# Substitutions in a nanobody directed at a DUF306 domain

The surface covered by this nanobody is a stretch of β-strands and neighbouring loops on a DUF306 domain-containing protein from Alphaproteobacteria. Aromatic and aliphatic side chains lie there among small polar residues, acids and several arginines. All structures and binding effects described here were computed, and none was measured.

Target sequence: MQATRGSIQFLGRLSGAGELACDGEPMGHATFEIDGFRARTGEVVGSGEIRMTPAELDRAFGRTNLTLTTDEGRVLAVRFSGKRHNASENAAHADITGDLPAAKHWRR

Starting nanobody: QVQLVESGGGLVQVGGSLRLSCVVSGSVYDDYFIGWYRQAPGKRREMVADINDDGTTNYAGSVKGRFTISRDNAKKTSYLQMNNVKPEDTGVYYCRLFDDSFYWGQGTQVTVSS

Modelled complex:
Amino acid sequence: MQATRGSIQFLGRLSGAGELACDGEPMGHATFEIDGFRARTGEVVGSGEIRMTPAELDRAFGRTNLTLTTDEGRVLAVRFSGKRHNASENAAHADITGDLPAAKHWRR
Amino acid sequence: QVQLVESGGGLVQVGGSLRLSCVVSGSVYDDYFIGWYRQAPGKRREMVADINDDGTTNYAGSVKGRFTISRDNAKKTSYLQMNNVKPEDTGVYYCRLFDDSFYWGQGTQVTVSS
């Protein structure tokens, strides 16, 4: 029994590509670079960058229920964080949850 | 509520040095993870350096050997020592903390002039 809280652990970085959608509506092709962490609860969460065309990011930024389906078939929940500095930017920072690799499968 | 305040930014000449500080206020556990990111105009926010509670560090390749991250747990402060700065180091530097949630500071501007 894991009766005590766990510790925070940086797990490594995950990069790849996939398709971003909002409630099933396609938003566009994305590439990503995600830092993975194990929270004290044992949950794996991520913080990273999503790269898309500026127009696609404008449509997606601020939306809820965003999912990124990676080329490997993982379904990630995406929530863009912070604010865009320039509408012509092709990258935005996001908090990532969902079907991230289990803690033991990350590369450091 | 957790807040991060960066300081120490400013104008620095190419080849010079600058030390940034990030002070953490509010309730956090002692084993929080903290790091530094930077963003130049028109560019993505990119990782610069981070440090675990046990002192383990990671650096972006572009700053390795020039920048040093450290932390003082008693003061709840992280430092980023920037040596031999280059024009590409110009940008807003943010600290990021993970303590079951992610927190960002408001940033401090670093401008490298020739």

Residues are numbered sequentially along each chain, without an antibody numbering scheme, and belong to the nanobody unless identified as the target's. Each variant was compared with its parent, the best design up to that point.

## Y29P and F98I

With Y29P in CDR1 and F98I in CDR3, the variant was a poorer predicted binder than the starting design. Both substitutions removed aromatic rings, but neither protein could be placed reliably on the target, so contacts offered no explanation.

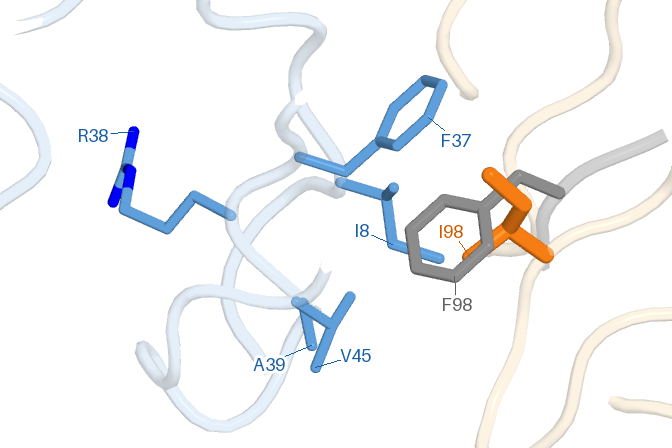
F98I beside target Ile8, Phe37, Ala39 and Val45, with the old side chain gray, the new one orange and target residues blue. These views use one predicted model apiece and draw its polar contacts as dashes; the description keeps to bonds found in a majority of the models.

## N52Q and R96Q

Computed binding was about the same after N52Q in CDR2 and R96Q in CDR3. One lengthened an amide and the other removed a positive charge, but the binding mode remained uncertain. The parent was kept.

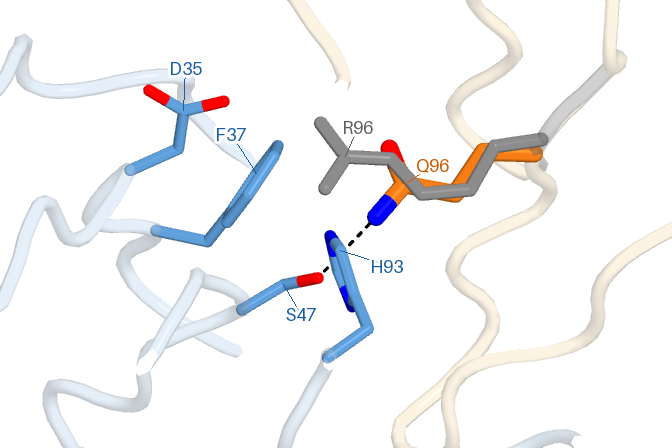
R96Q with target Asp35, Phe37, Ser47 and His93.

## F33G and D100E

F33G in CDR1, combined with D100E in CDR3, sent computed binding down. Glycine removed a side chain and glutamate extended an acid, though without a dependable model of the complex the cause was unclear.

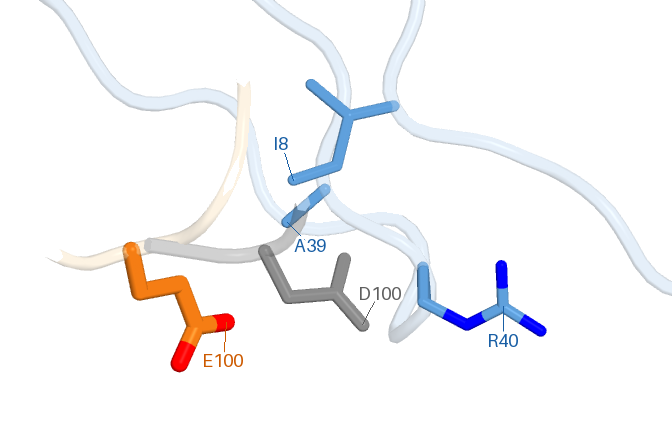
D100E with target Ile8, Ala39 and Arg40.

## N58Y and F98Y

The variant carrying N58Y in CDR2 and F98Y in CDR3 was a far better predicted binder, and it became the parent. A well-defined complex now appeared. Tyr58 lay against target Arg108, while Tyr98 rested on target Ile8, Phe37, Ala39 and Val45.

A tyrosine ring can cover hydrophobic side chains or lie along an arginine, with its hydroxyl providing a polar edge. Either tyrosine, or both, may have settled the orientation.

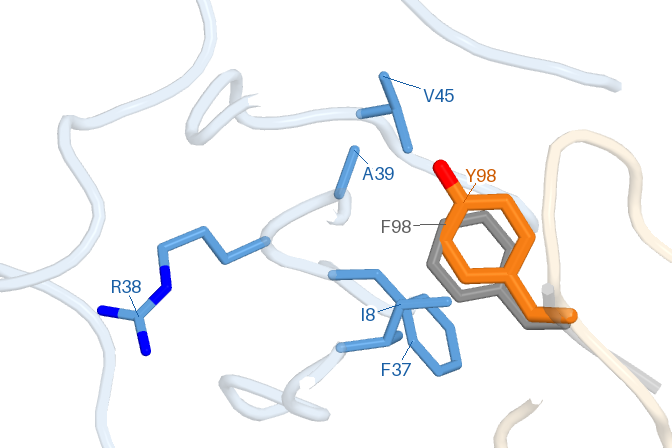
F98Y with target Ile8, Phe37, Ala39 and Val45.

## T56D and D99S

Computed binding went down with T56D in CDR2 and D99S in CDR3. Thr56 had made no consistent contact, and Asp56 only grazed target Gln9. Ser99 kept the backbone hydrogen bond to target Arg40.

Elsewhere, Tyr29 came away from that arginine and Asp31 gained a backbone hydrogen bond to it, while Asp54 replaced Asp53 as the partner of target Ser7. These exchanges did not clearly explain the decline.

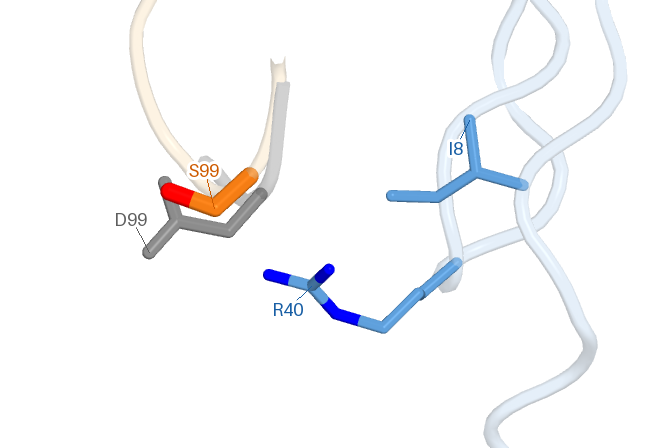
D99S with target Ile8 and Arg40.

## D50V and D99F

Introducing D50V in CDR2 together with D99F gave a far poorer predicted binder, with no reliable orientation. In the parent, Asp50 formed a salt bridge with target Arg108, and the backbone of Asp99 bonded to target Arg40. Exchanging acids for hydrophobic groups probably suited these positive surroundings badly.

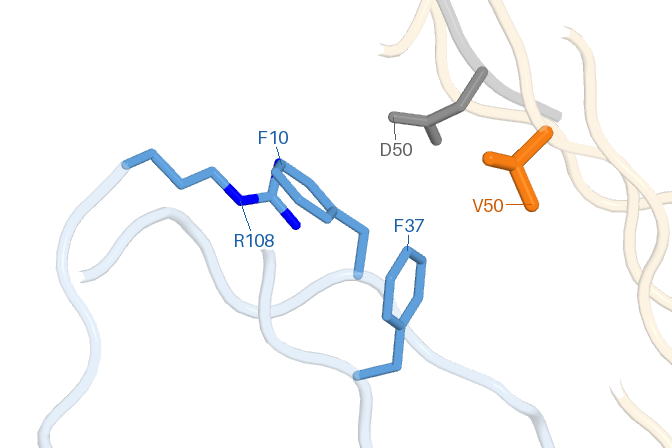
D50V with target Phe10, Phe37 and Arg108.

## D31N and D50E

After D31N in CDR1 and D50E, computed binding fell steeply, and the complex was no longer well defined. Asp31 had formed salt bridges with target Arg5 and Arg40, which neutral asparagine cannot do. Glutamate kept the charge of Asp50, but its extra length may have fitted target Arg108 less well. Either conservative change could have been responsible.

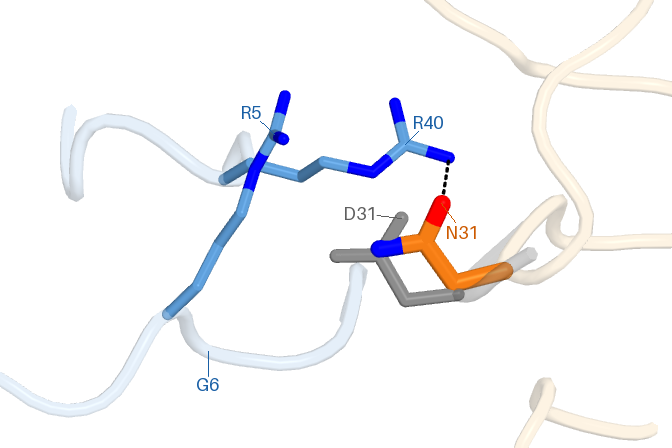
D31N with target Arg5, Gly6 and Arg40.

## D50I and D100E

The D50I and D100E variant was a much poorer predicted binder and could not be positioned with confidence. Isoleucine could not replace the salt bridge from Asp50 to target Arg108. Asp100 had paired with target Arg40, and a longer acid may have disturbed that geometry.

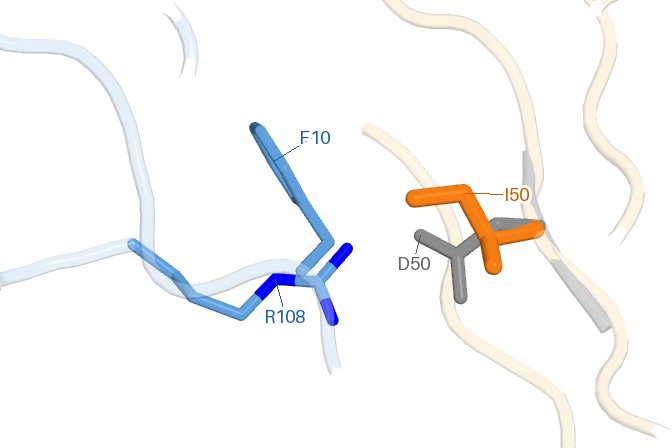
D50I with target Phe10 and Arg108, the variant superimposed on the parent's pose.

## D99V and D100R

Two adjacent CDR3 substitutions, D99V and D100R, drove computed binding far down. Both aspartates had engaged target Arg40, through the backbone at 99 and a salt bridge at 100. No dependable complex remained, plausibly because the loop now presented a positive charge to that arginine.

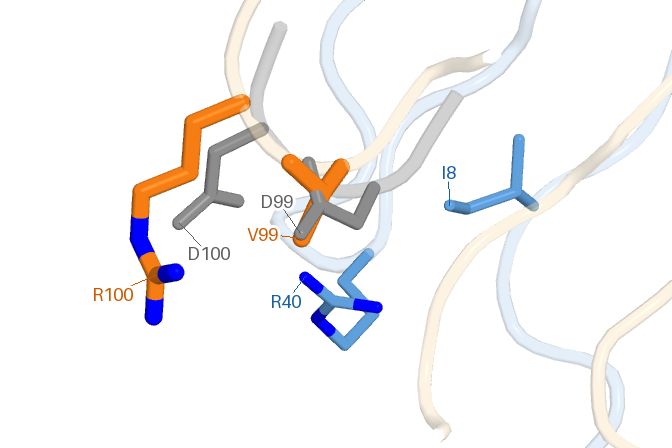
D99V and D100R with target Ile8 and Arg40.

## D31S and Y58S

Placing serine at two positions, D31S and Y58S, produced a far poorer predicted binder whose placement was uncertain. Serine offered neither the charge that Asp31 had directed at target Arg5 and Arg40 nor the ring that Tyr58 had laid against target Arg108. Both losses may have contributed.

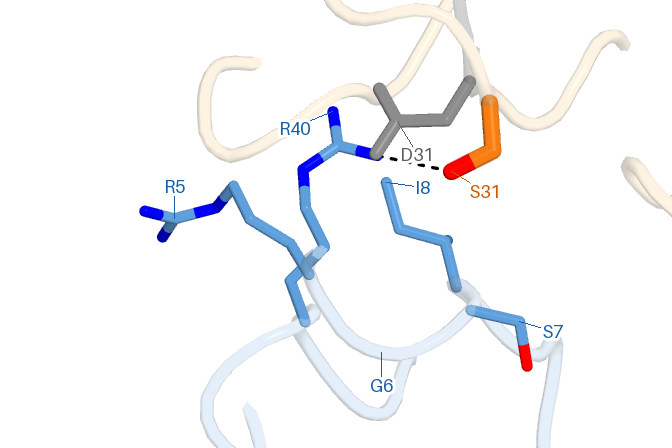
D31S with target Arg5, Ser7, Ile8 and Arg40.

## Y29W and F102L

Computed binding dropped sharply with Y29W and the CDR3 substitution F102L, leaving the binding mode unresolved. Tyr29 had leaned on target Arg40, and Phe102 had covered target Phe37, Val45 and Ser47. Tryptophan may have been too bulky for the first site, or leucine a poor match for the flat ring at the second.

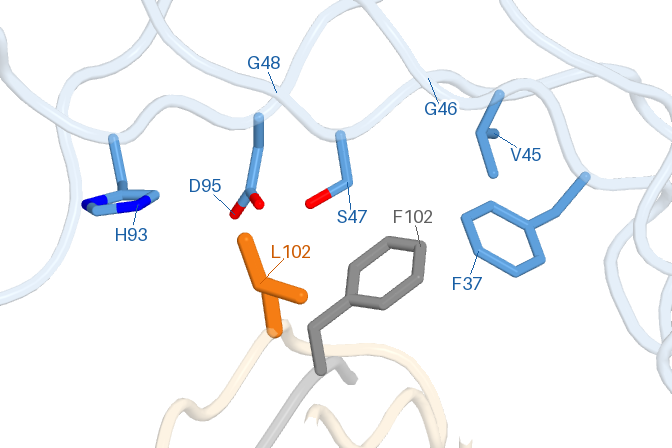
F102L with target Phe37, Val45, Ser47 and Asp95.

## F33I and T56D

Combining F33I with T56D gave a much better predicted binder, which became the new parent. Ile33 kept the contacts of Phe33 with target Ile8, Phe10 and Phe37 and also reached target Gln9. Where Thr56 had lacked a steady partner, Asp56 formed a salt bridge with target Arg108.

The interface also rearranged. Met47 gained contact with target Phe37, Asn52 hydrogen-bonded to the backbone of target Ile8, and Asp54 bonded to target Ser7. Asp50 lost its salt bridge to target Arg108, Arg96 lost its bridge to target Asp35, and Arg45 lost a backbone hydrogen bond to target Arg13.

The smaller isoleucine may have let the surfaces settle differently, bringing Asp56 within reach of the arginine. T56D had made no such bridge alongside D99S, so its effect appeared to depend on context. Neither substitution was tested alone.

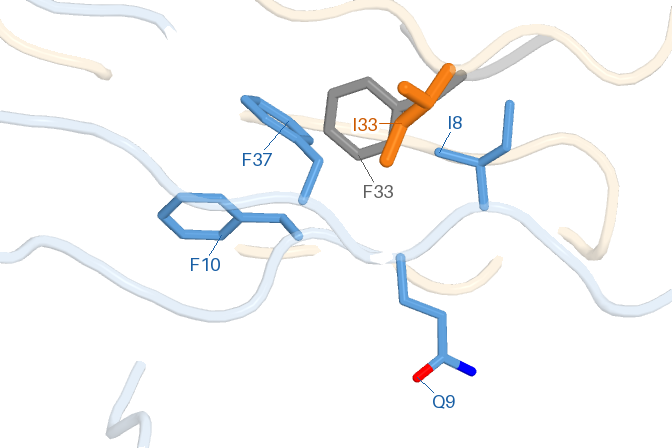
F33I with target Ile8, Gln9, Phe10 and Phe37.

## D53S and D99T

D53S in CDR2 and D99T left computed binding essentially unchanged, and the parent was retained. Residue 53 only brushed target Ser7 in either form. Thr99 hydrogen-bonded to target Arg40, as the backbone of Asp99 had done. Asn52 gained a hydrogen bond to target Gln9, while Asp31 lost its bridge to target Arg5. Charge at 53 and 99 therefore seemed dispensable in this parent.

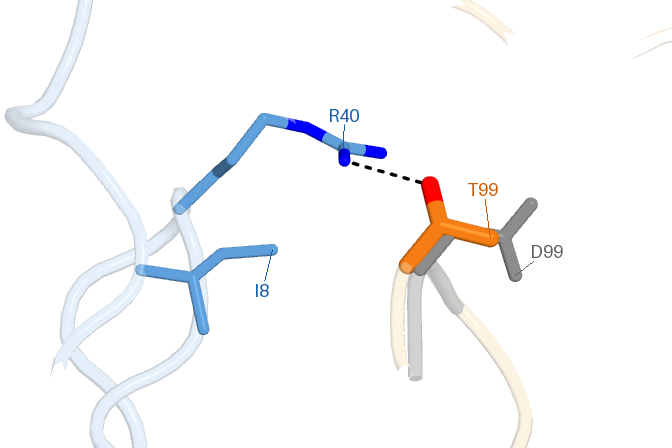
D99T with target Ile8 and Arg40.

## N52T and F102Q

With N52T and F102Q, the nanobody was a far poorer predicted binder and had no trustworthy placement. The shorter threonine may have missed the bond from Asn52 to the backbone of target Ile8. Phe102 had spread over target Phe37, Val45, Gly46, Ser47 and Asp95, a patch that flexible, polar glutamine would probably cover poorly.

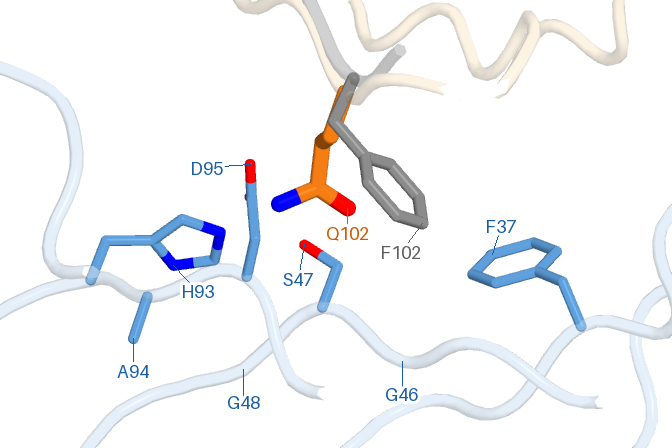
F102Q with target Phe37, Gly46, Ser47 and Asp95, the variant overlaid on the parent's pose.

## D54L and Y58I

The CDR2 pair D54L and Y58I lowered computed binding greatly. Leu54 lost the hydrogen bond to target Ser7 and found no stable partner. Ile58 still touched target Phe10 and Arg108, although perhaps less effectively than a ring.

Met47 separated from target Phe10 and Phe37, and Asp31 lost its bridge to target Arg5. New contacts, from Tyr98 to target Phe37 and from Asp99 and Asp100 to target Arg40, evidently did not compensate.

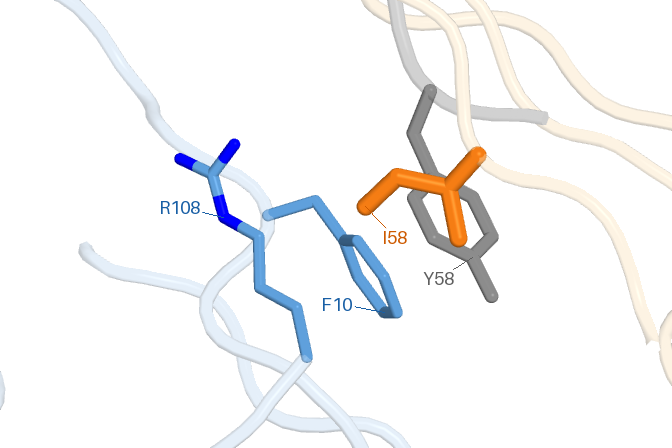
Y58I with target Phe10 and Arg108.

## Y58H and Y98M

Replacing two tyrosines through Y58H and Y98M yielded a much poorer predicted binder with an unresolved orientation. Histidine offered a smaller, more polar ring to target Phe10 and Arg108. Methionine remained hydrophobic, but may have lacked the rigid face that Tyr98 had presented to target Ile8, Ala39 and Val45.

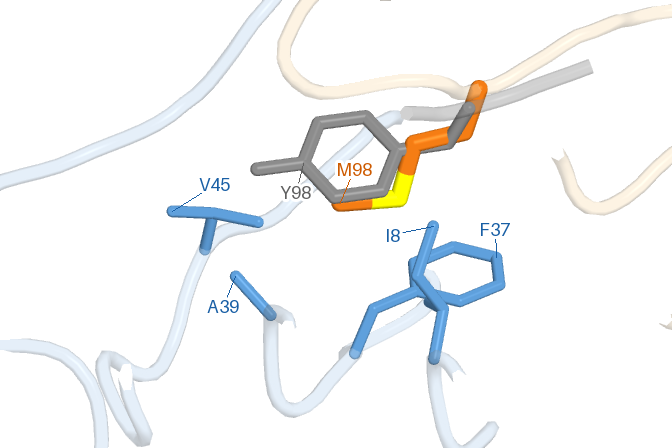
Y98M with target Ile8, Phe37, Ala39 and Val45.

## Y58D and F102Y

Computed binding went far down with Y58D and F102Y, and no convincing complex emerged. Aspartate could in principle pair with target Arg108, but could not cover target Phe10 as Tyr58 had. The added hydroxyl at 102 may also have been awkward in the patch running from target Phe37 to Asp95.

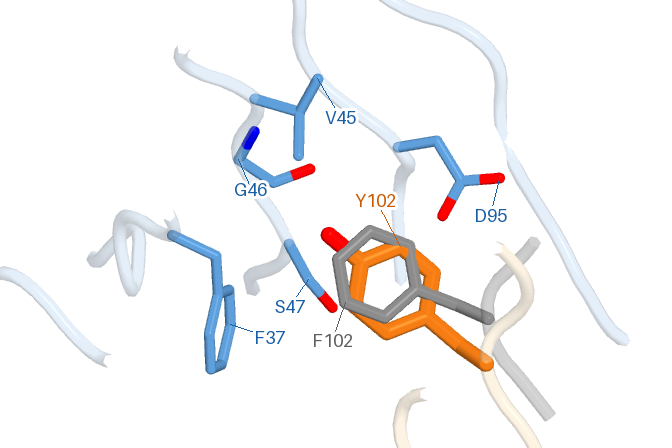
F102Y with target Phe37, Val45, Gly46, Ser47 and Asp95.

## N52R and Y58K

The variant bearing N52R and Y58K was a far poorer predicted binder, again without a secure placement. A long arginine replaced the amide that had bonded to the backbone of target Ile8. Lysine replaced the ring on target Phe10 and Arg108, and probably introduced repulsion with the latter.

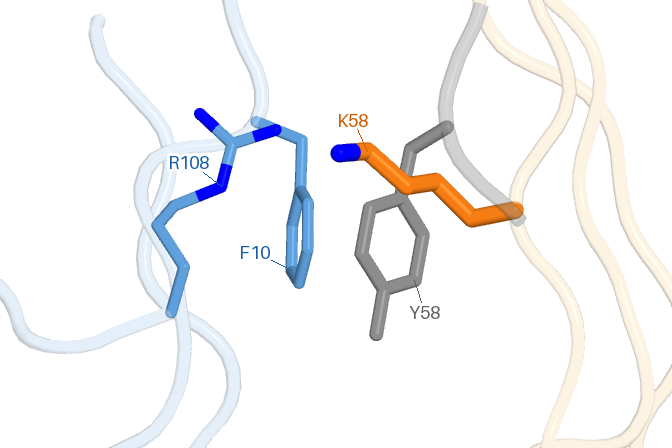
Y58K with target Phe10 and Arg108.

## The resulting design

The best design carried F33I, T56D, N58Y and F98Y. It was a far better predicted binder than the start and had a confidently modelled interface.

Final nanobody: QVQLVESGGGLVQVGGSLRLSCVVSGSVYDDYIIGWYRQAPGKRREMVADINDDGDTYYAGSVKGRFTISRDNAKKTSYLQMNNVKPEDTGVYYCRLYDDSFYWGQGTQVTVSS

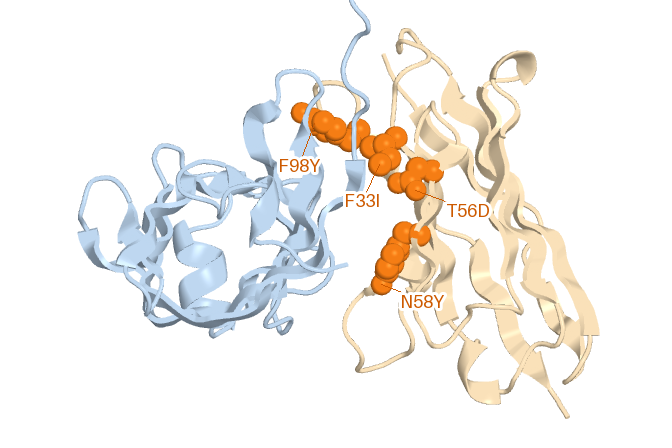
The final complex, with the target pale blue, the nanobody pale orange and the side chains that differ from the start as orange spheres.

## What the target wants from a binder

The predictions favored hydrophobic coverage of target Ile8, Phe10, Phe37 and Val45, supplied by a branched isoleucine at 33, tyrosines at 58 and 98, phenylalanine at 102 and the framework's Met47. Around this core they favored aspartates facing the target's arginines: Asp31 toward Arg5 and Arg40, Asp100 toward Arg40, and Asp56 toward Arg108.

Short polar side chains at 52 and 54 suited the target's Ile8 backbone and Ser7. In the framework, Tyr37, Arg44 and Trp104 engaged target Asp35, Glu33 and His93 respectively, although these positions were never varied. Positions 53 and 99 tolerated serine and threonine together.

The predictions argued against replacing the rings at 58, 98 and 102, exchanging interface acids for hydrophobic residues, or placing positive charges near target Arg40 and Arg108. Because substitutions always came in pairs, these preferences for individual positions remain inferences.